The target was a DUF4160 domain-containing protein, with this sequence: MPTVLRVGGYRFFFYSMEGNEPSHIHVESGENVAKYWLEPVSLAMNDGFRSHELTKLRMLVIEHKNTFREAWDAHFGS

The starting antibody Fv had a heavy chain (HC) and a light chain (LC), each numbered sequentially: VH: EVQLLESGGGLVQPGGSLRLSCAASGFTFSIYDMMWVRQAPGKGLEWVSSIVGENGDTFYADTVKGRFTISRDNSKNTLYLQMNSLRAEDTAVYYCARIFFGGDSEMEYWGQGTLVTVSS VL: QSALTQPASVSGSPGQSITISCTGTSSDIGGSDFVSWYQQHPGKAPKLMIYDVSKRPSGVSNRFSGSKSGNTASLTISGLQAEDEADYYCSSLTKDDKWVFGTGTKVTVL

Co-folded model of the target and the binder:
């Protein structure tokens, strides 16, 4: 599971084998995991993060969207 | 410049209702979480309610749950607090605040507050 | 949710360092990286001084620092100045998506 970015105690990553899903990024911290679509940025799944914490995560995903999309395209061939 | 301006406070009898408004400007209102915090005269800060920007989830202090309703109208950049079944212990200055999650020179912004007095 | 416990008052002389404690439980301070500190001068709205336990917003003096250990968060004010005389509140985001404030501490500069 390649790590794309670590910031603020969060690890942003994608699975090596994502199949045909639209571009997205996973984020984890401790036992908490969420998934965000990138086009447009929106929450796909949340397991354990507080609702107010998801706002911080969304803002981080928006801030680093180009980095995540470039890493996705480099790995999966867009 | 970020501005938050509360209105709608006043004198009300126990059991009555008031609707507070918080007019927001200077930022993209729809993506920020917002909260109401109150302060009784000579007392400390007490969180009342909050609303998540993206999905609209709402949360309430146990002392107001079932009586107060937080809402927002993103087309008007306005946060609301509908207060029903008011009690004397609800007497306070009510602040609206933008919840801060980091970034540039911007801070968690608070309005100047609006006074709610619940008295016979 | 019970308020976070703070000392009622703390005092210091100009130039000294003071520390304000904020004690809660594993469901708030202990389990949360969303700990904030607010300064409130009389008649004014609160001002955010520390967020995420130890980070300062832009424009806040580096004389203010935050930390936590276990269920206790701390605000330290170094180089105490007259304008630091105010009420200080901690806050935390609980596991249940509720915000909780501390009981407040009056800081007096002697």
């Amino acid at each position: 599971m390649p790590t794309v970015l670590r910031v603020g105690g969060y690890r942003f990553f994608f699975y090596s084998m994502e199949g045909n899903e639209p571009s997205h990024i996973h984020v984890e911290s401790g036992e908490n995991v969420a998934k965000y679509w990138l086009e447009p940025v929106s929450l796909a799944m949340n397991d354990g993060f507080r609702s107010h914490e998801l706002t911080k995560l969304r803002m981080l995903v928006i801030e680093h969207k180009n980095t995540f999309r470039e890493a996705w395209d480099a790995h999966f061939g867009s | 410049e970020v501005q938050l301006l509360e209105s709608g406070g006043g004198l009300v009898q126990p059991g009555g209702s008031l609707r507070l408004s918080c007019a927001a400007s200077g930022f993209t209102f729809s993506i920020y979480d917002m909260m109401w915090v109150r302060q009784a005269p000579g007392k400390g800060l007490e969180w009342v309610s909050s609303i998540v920007g993206e999905n609209g989830d709402t949360f309430y202090a146990d002392t107001v749950k079932g009586r107060f309703t937080i809402s927002r109208d993103n087309s008007k950049n306005t946060l609301y607090l509908q207060m029903n079944s008011l009690r004397a212990e609800d007497t306070a200055v009510y602040y609206c605040a933008r919840i801060f999650f980091g970034g540039d020179s911007e801070m968690e912004y608070w309005g100047q507050g609006t006074l709610v007095t619940v008295s016979s | 949710q019970s308020a976070l416990t703070q000392p009622a008052s703390v005092s210091g002389s100009p130039g000294q360092s003071i520390t304000i404690s904020c004690t809660g439980t594993s469901s708030d301070i202990g389990g949360s990286d969303f700990v904030s500190w607010y300064q409130q001068h009389p008649g004014k709205a609160p001002k955010l001084m520390i967020y995420d336990v130890s980070k300062r917003p832009s424009g806040v003096s580096n004389r203010f620092s935050g930390s936590k250990s276990g269920n206790t968060a701390s605000l330290t004010i170094s180089g105490l100045q007259a304008e630091d005389e105010a009420d200080y509140y901690c806050s935390s985001l609980t596991k249940d998506d509720k915000w909780v404030f501390g009981t407040g501490t009056k800081v007096t500069v002697l």

All structures here were modelled, and every outcome is a prediction drawn from them rather than a measurement.

## Trial 1: LC Thr94→His

LC Thr94, in CDR-L3, hydrogen-bonded through its backbone to target Arg50. With histidine there, the design performed about as well as the start in silico, and the change was not kept. The bond survived, probably because a main-chain contact depends little on the side chain.

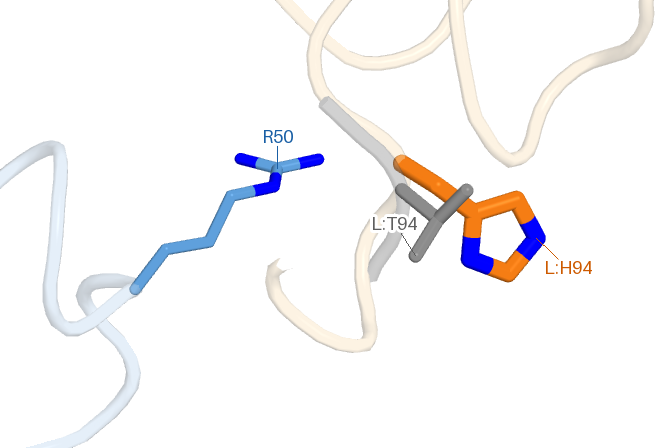
LC Thr94→His beside target Arg50, with the old side chain in gray, the new one in orange and the target's residues in blue. These views use one predicted model apiece and draw its polar contacts as dashes; the description keeps to bonds found in a majority of the models.

## Trial 2: HC Val52→Ser

HC Val52, in CDR-H2, packed against Ser51 and His52 of a target helix. The serine variant was expected to be a much weaker binder than the start. Serine only grazed target Ser51 and Thr55, and CDR-L3 lost contacts with target Arg50 and His52. A small polar side chain probably could not replace valine's nonpolar surface.

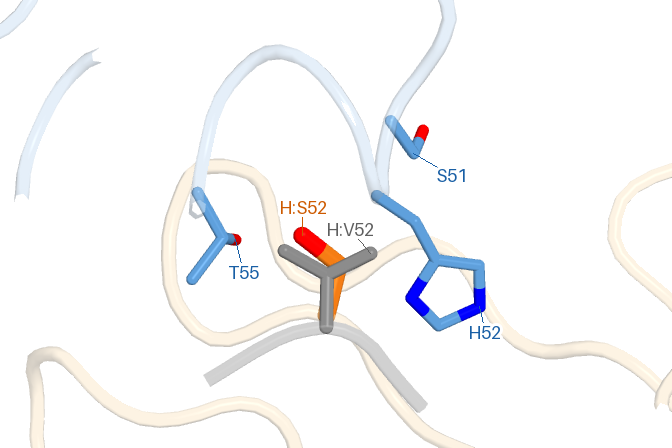
HC Val52→Ser with target Ser51, His52 and Thr55.

## Trial 3: HC Val52→Asn

The same valine, lying against target Ser51 and His52, next became asparagine. This design underperformed the start by a wide margin in silico. Asparagine hydrogen-bonded to target Thr55 and the Ser51 backbone, but no longer packed on target His52, which also lost its bonds to HC Asp33 and HC Ser50. The new polar contacts apparently did not compensate for a poorer fit around the histidine.

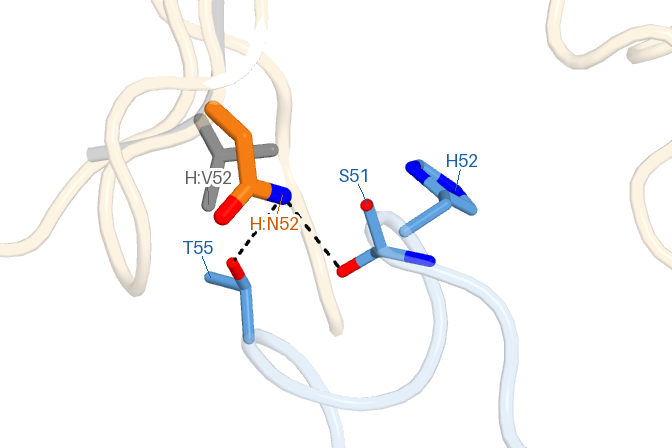
HC Val52→Asn with target Ser51, His52 and Thr55.

## Trial 4: HC Ser50→Thr

HC Ser50, in CDR-H2, formed a hydrogen bond with target His52. Threonine in its place was expected to make a far weaker binder, so the start remained the best design so far. Threonine packed on the histidine without bonding to it, while HC Asp33 and HC Val52 stopped packing there. Even an extra methyl group seemed to crowd the site.

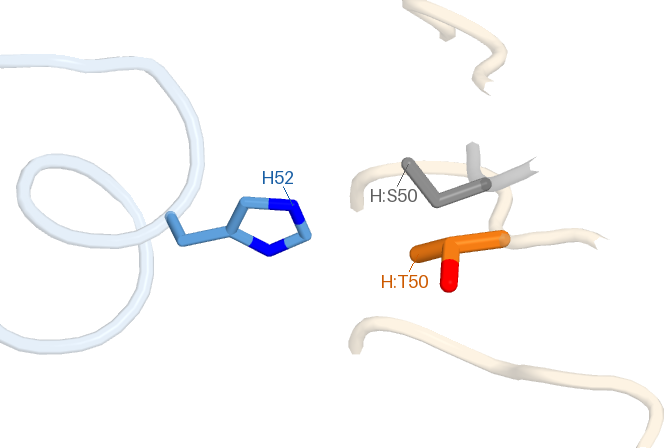
HC Ser50→Thr beside target His52.

## Trial 5: HC Phe101→Tyr + LC Gly31→Leu

HC Phe101, in CDR-H3, lay against target His52, Thr55 and Lys56, and LC Gly31, in CDR-L1, made a backbone hydrogen bond to target Arg50. The pair outperformed the start in silico, and both changes were carried forward. Tyrosine preserved the aromatic packing, whereas leucine made no lasting target contact. Nearby, HC Asn55 gained a hydrogen bond to target Ser51, while HC Asp33 lost its hold on target His52. Tyrosine's hydroxyl may suit this partly polar surface, but neither change was tested alone.

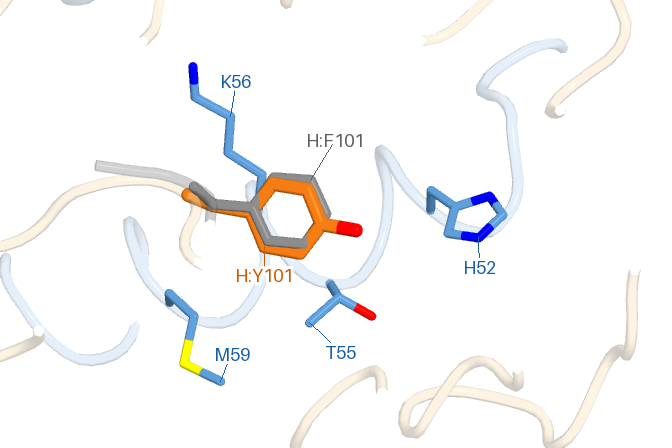
HC Phe101→Tyr with target His52, Thr55, Lys56 and Met59.

## Trial 6: LC Asp52→Glu + LC Thr94→Asp

LC Asp52, in CDR-L2, formed a salt bridge with target Lys56, and LC Thr94 had its backbone bond to target Arg50. The variant was expected to be a weaker binder than the best design so far and was set aside. Both interactions persisted, and glutamate also packed on the lysine. However, LC Lys55 now lay near that like charge, and LC Asp97 lost a hydrogen bond to target His52. These shifts may have outweighed the histidine's new bonds to HC Asp33 and HC Tyr101, though the cost could not be assigned to either change.

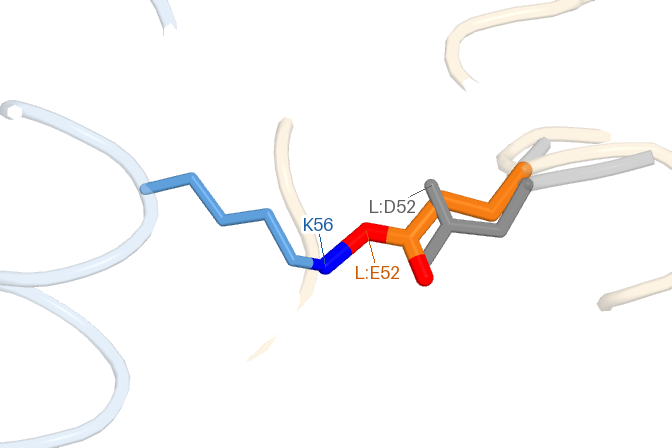
LC Asp52→Glu beside target Lys56.

## Trial 7: HC Ile51→Leu

HC Ile51, in CDR-H2, had no sustained contact with the target. Exchanging it for leucine left performance in silico essentially level, and isoleucine was retained. Leucine also stayed clear of the target, which probably explains the tolerance. The bond between HC Asn55 and target Ser51 disappeared without evident cost.

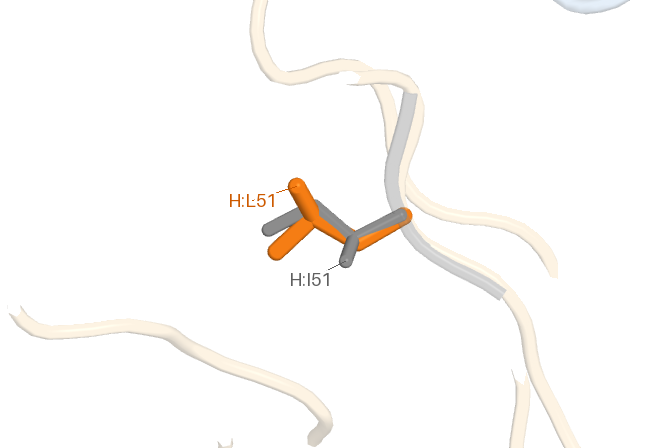
HC Ile51→Leu, with no target residue near enough to be drawn.

## Trial 8: HC Ser50→Gln + HC Asn55→Thr

In CDR-H2, HC Ser50 hydrogen-bonded to target His52 and HC Asn55 to target Ser51. Together, the changes badly underperformed the best design so far in silico. Threonine kept the Ser51 bond and added packing, but glutamine scarcely reached the histidine, and HC Val52 and HC Phe59 no longer packed on it. Given trial 4, the larger residue at HC position 50 was the likelier cause.

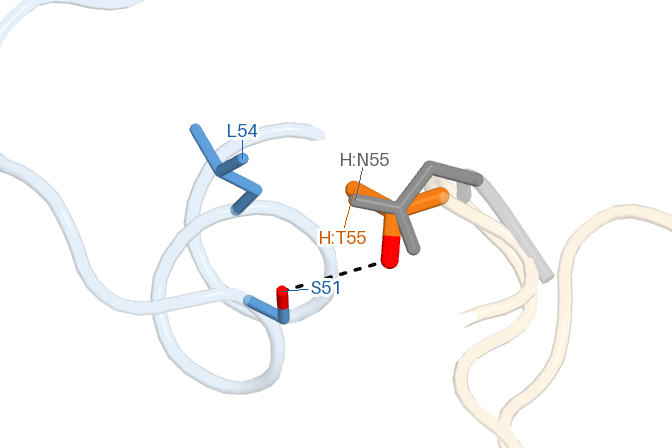
HC Asn55→Thr with target Ser51 and Leu54.

## Trial 9: HC Glu54→Pro

HC Glu54, in CDR-H2, formed a salt bridge with target Arg58, packed on target Leu43 and Leu54, and hydrogen-bonded to the Leu43 backbone. The proline variant was expected to be a stronger binder and became the best design so far. Proline gave up those interactions and packed against Thr55 and Arg58 on the target helix. Its ring may have stiffened the loop in a suitable shape, and the salt bridge may have been worth little, as is common where water competes for the charges.

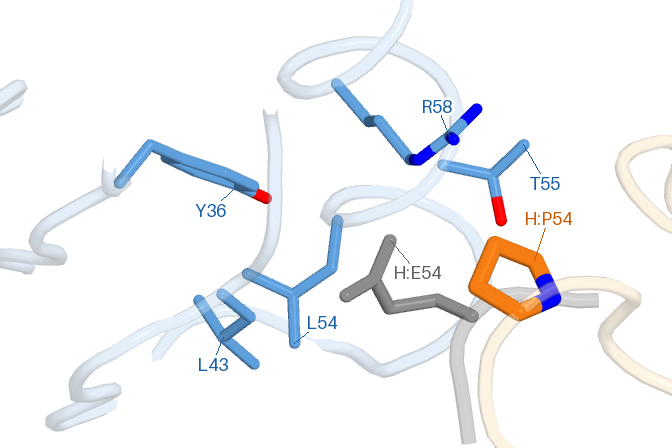
HC Glu54→Pro with target Tyr36, Leu43, Leu54, Thr55 and Arg58.

## Trial 10: LC Phe34→Leu

LC Phe34, in CDR-L1, rested against target Arg50, Glu53 and Lys56. With leucine, the design was expected to be a much weaker binder than the best design so far. Leucine packed only on target His52, which lost its contacts with HC Ser50 and HC Val52. A broad aromatic face probably supported those long charged side chains in a way that a smaller, branched group could not.

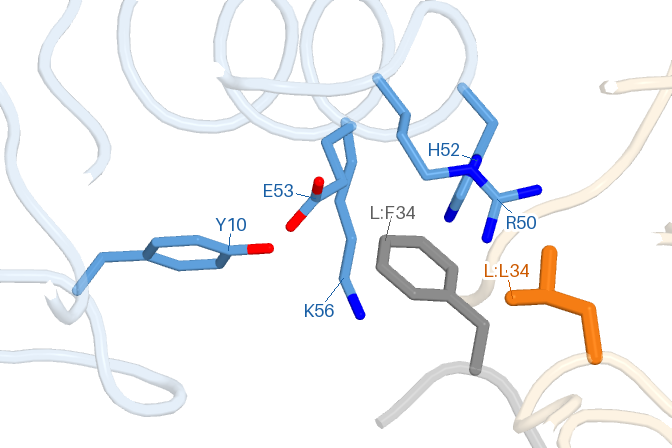
LC Phe34→Leu with target Tyr10, Arg50, His52, Glu53 and Lys56.

## Trial 11: LC Asp33→Gly

LC Asp33, also in CDR-L1, made no regular contact with the target. Glycine neither outperformed nor underperformed it appreciably in silico, and the change was dropped. The surrounding contacts stayed the same, suggesting that the interface did not depend on this side chain.

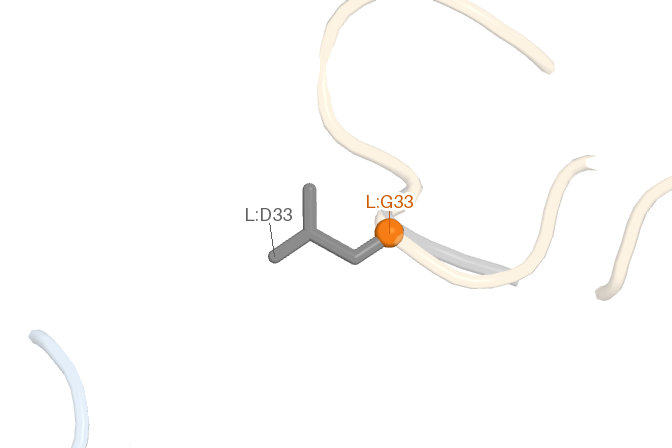
LC Asp33→Gly, with no target residue close enough to show.

## Trial 12: LC Lys95→Arg

LC Lys95, in CDR-L3, only brushed target Arg50. The arginine variant was expected to bind about as well as the best design so far and was not adopted. It placed a positive charge near Arg50, but lysine had carried the same charge, so any repulsion probably changed little.

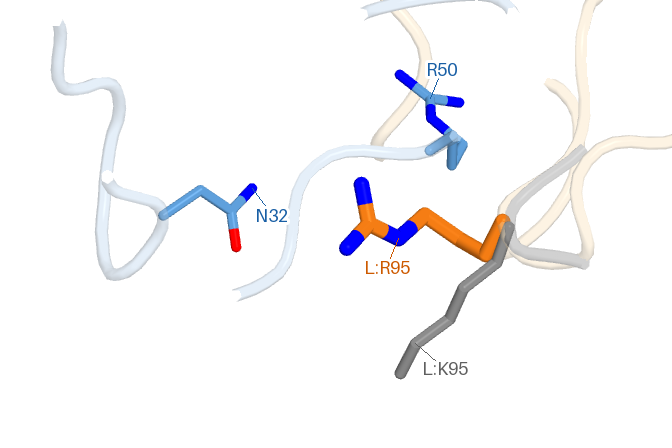
LC Lys95→Arg with target Asn32 and Arg50.

## Trial 13: HC Ser50→Leu + HC Phe59→Ser

HC Ser50 supplied its hydrogen bond to target His52, while HC Phe59, also in CDR-H2, covered target Ser51 and His52. In silico, this combination severely underperformed the best design so far. Neither new residue held a target contact, and HC Val52 lost its packing too. Removing both a polar partner and an aromatic wall probably dismantled the histidine's pocket, although the share due to each change was unknown.

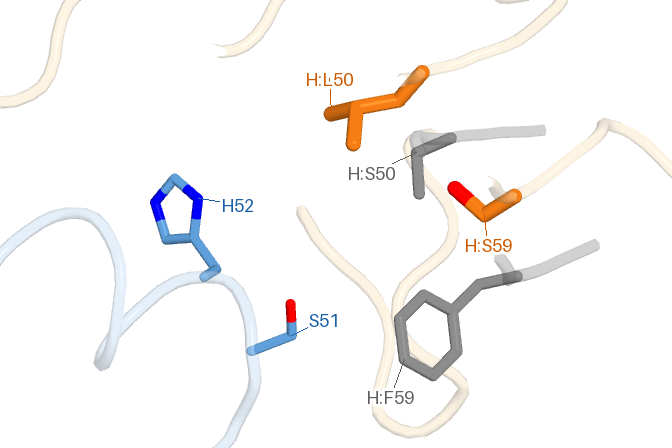
HC Ser50→Leu + HC Phe59→Ser with target Ser51 and His52.

## Trial 14: HC Tyr32→Leu

HC Tyr32, in CDR-H1, packed on target Met59. Leucine gave a design expected to be a comparable binder, and tyrosine stayed. The methionine contact vanished while the others held, so this packing apparently contributed little.

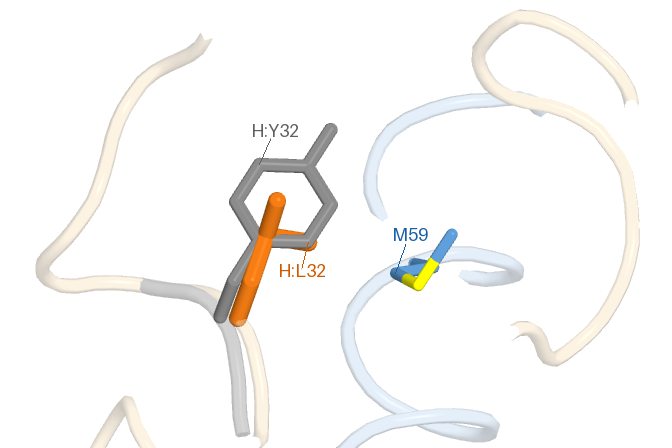
HC Tyr32→Leu beside target Met59.

## Trial 15: HC Asn55→Tyr + LC Trp99→Gln

HC Asn55 by now touched target Ser51 only lightly, while LC Trp99, in CDR-L3, both packed on and hydrogen-bonded to target His52. A far weaker binder was expected from this pair than from the best design so far. Tyrosine reached target Leu43, but glutamine made no persistent contact. HC Ser50 lost its bond to the histidine, and HC Pro54 lost its packing. Removing the large indole ring was a plausible cause, though tyrosine might also have displaced CDR-H2.

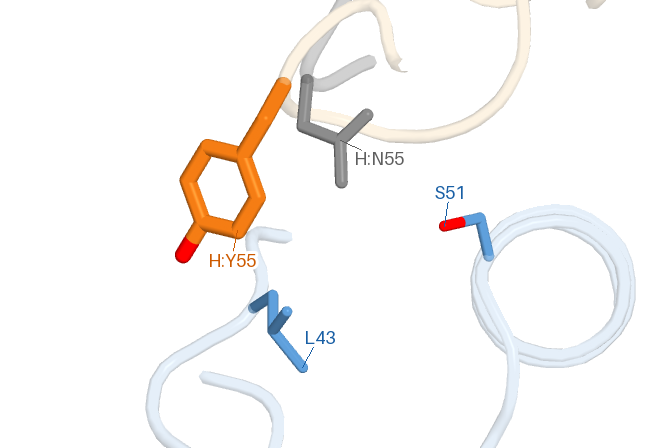
HC Asn55→Tyr with target Leu43 and Ser51.

## Trial 16: HC Val52→Leu + LC Thr94→Ile

HC Val52 packed on target Ser51 and His52, and the LC Thr94 backbone bonded to target Arg50. The resulting design greatly underperformed the best design so far in silico. Leucine kept the packing, but isoleucine barely met Arg50. HC Asp57 also lost target Ser51, and HC Pro54 lost target Thr55. The longer leucine may have pushed its loop out of position, but the lost backbone bond could also have mattered.

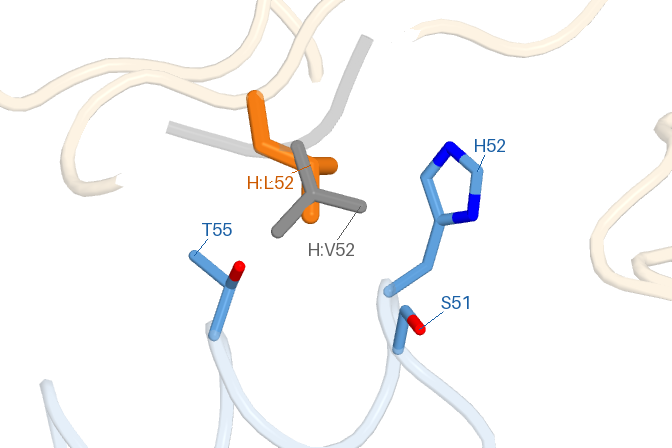
HC Val52→Leu with target Ser51, His52 and Thr55.

## The resulting design

The best design overall came from trial 9 and carried HC Glu54→Pro + HC Phe101→Tyr + LC Gly31→Leu. It was expected to be a stronger binder than the start, and its interface was modelled with confidence.

Its sequence was: VH: EVQLLESGGGLVQPGGSLRLSCAASGFTFSIYDMMWVRQAPGKGLEWVSSIVGPNGDTFYADTVKGRFTISRDNSKNTLYLQMNSLRAEDTAVYYCARIFYGGDSEMEYWGQGTLVTVSS VL: QSALTQPASVSGSPGQSITISCTGTSSDIGLSDFVSWYQQHPGKAPKLMIYDVSKRPSGVSNRFSGSKSGNTASLTISGLQAEDEADYYCSSLTKDDKWVFGTGTKVTVL

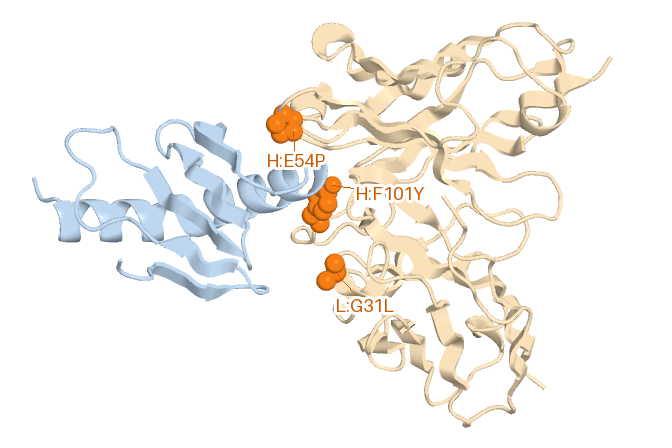
The whole final complex, with the target in pale blue, the binder in pale orange and the side chains that differ from the start as orange spheres.

## What the target wants from a binder

The predictions favored a close-fitting pocket around target His52. In the final model, HC Asp33, HC Ser50, HC Tyr101 and LC Trp99 hydrogen-bonded to this residue, while HC Val52, HC Phe59 and LC Leu93 added packing. The clearest preferences were for a small hydroxyl side chain at HC position 50 and a compact nonpolar one at HC position 52. The aromatic rings of HC Phe59 and LC Trp99 also looked worth keeping, although each was replaced only alongside another change.

Around the pocket, the predictions favored an aromatic residue at LC position 34, facing target Arg50, Glu53 and Lys56, and proline at HC position 54, against target Thr55 and Arg58. HC Tyr101 was favored in combination with LC Leu31. The best design also kept LC Asp52 paired with target Lys56, HC Asp57 and LC Asp97 at target Ser51, and CDR-L3 backbone bonds to target Arg50. HC positions 32 and 51 and LC positions 33 and 95 tolerated the changes tried, as did LC position 94 with histidine.

The changes to avoid, by these predictions, were enlarging HC Ser50, making HC Val52 polar and stripping aromatic rings from around target Arg50 and His52. New hydrogen bonds or salt bridges did not rescue designs in which the fit around that histidine had been disturbed.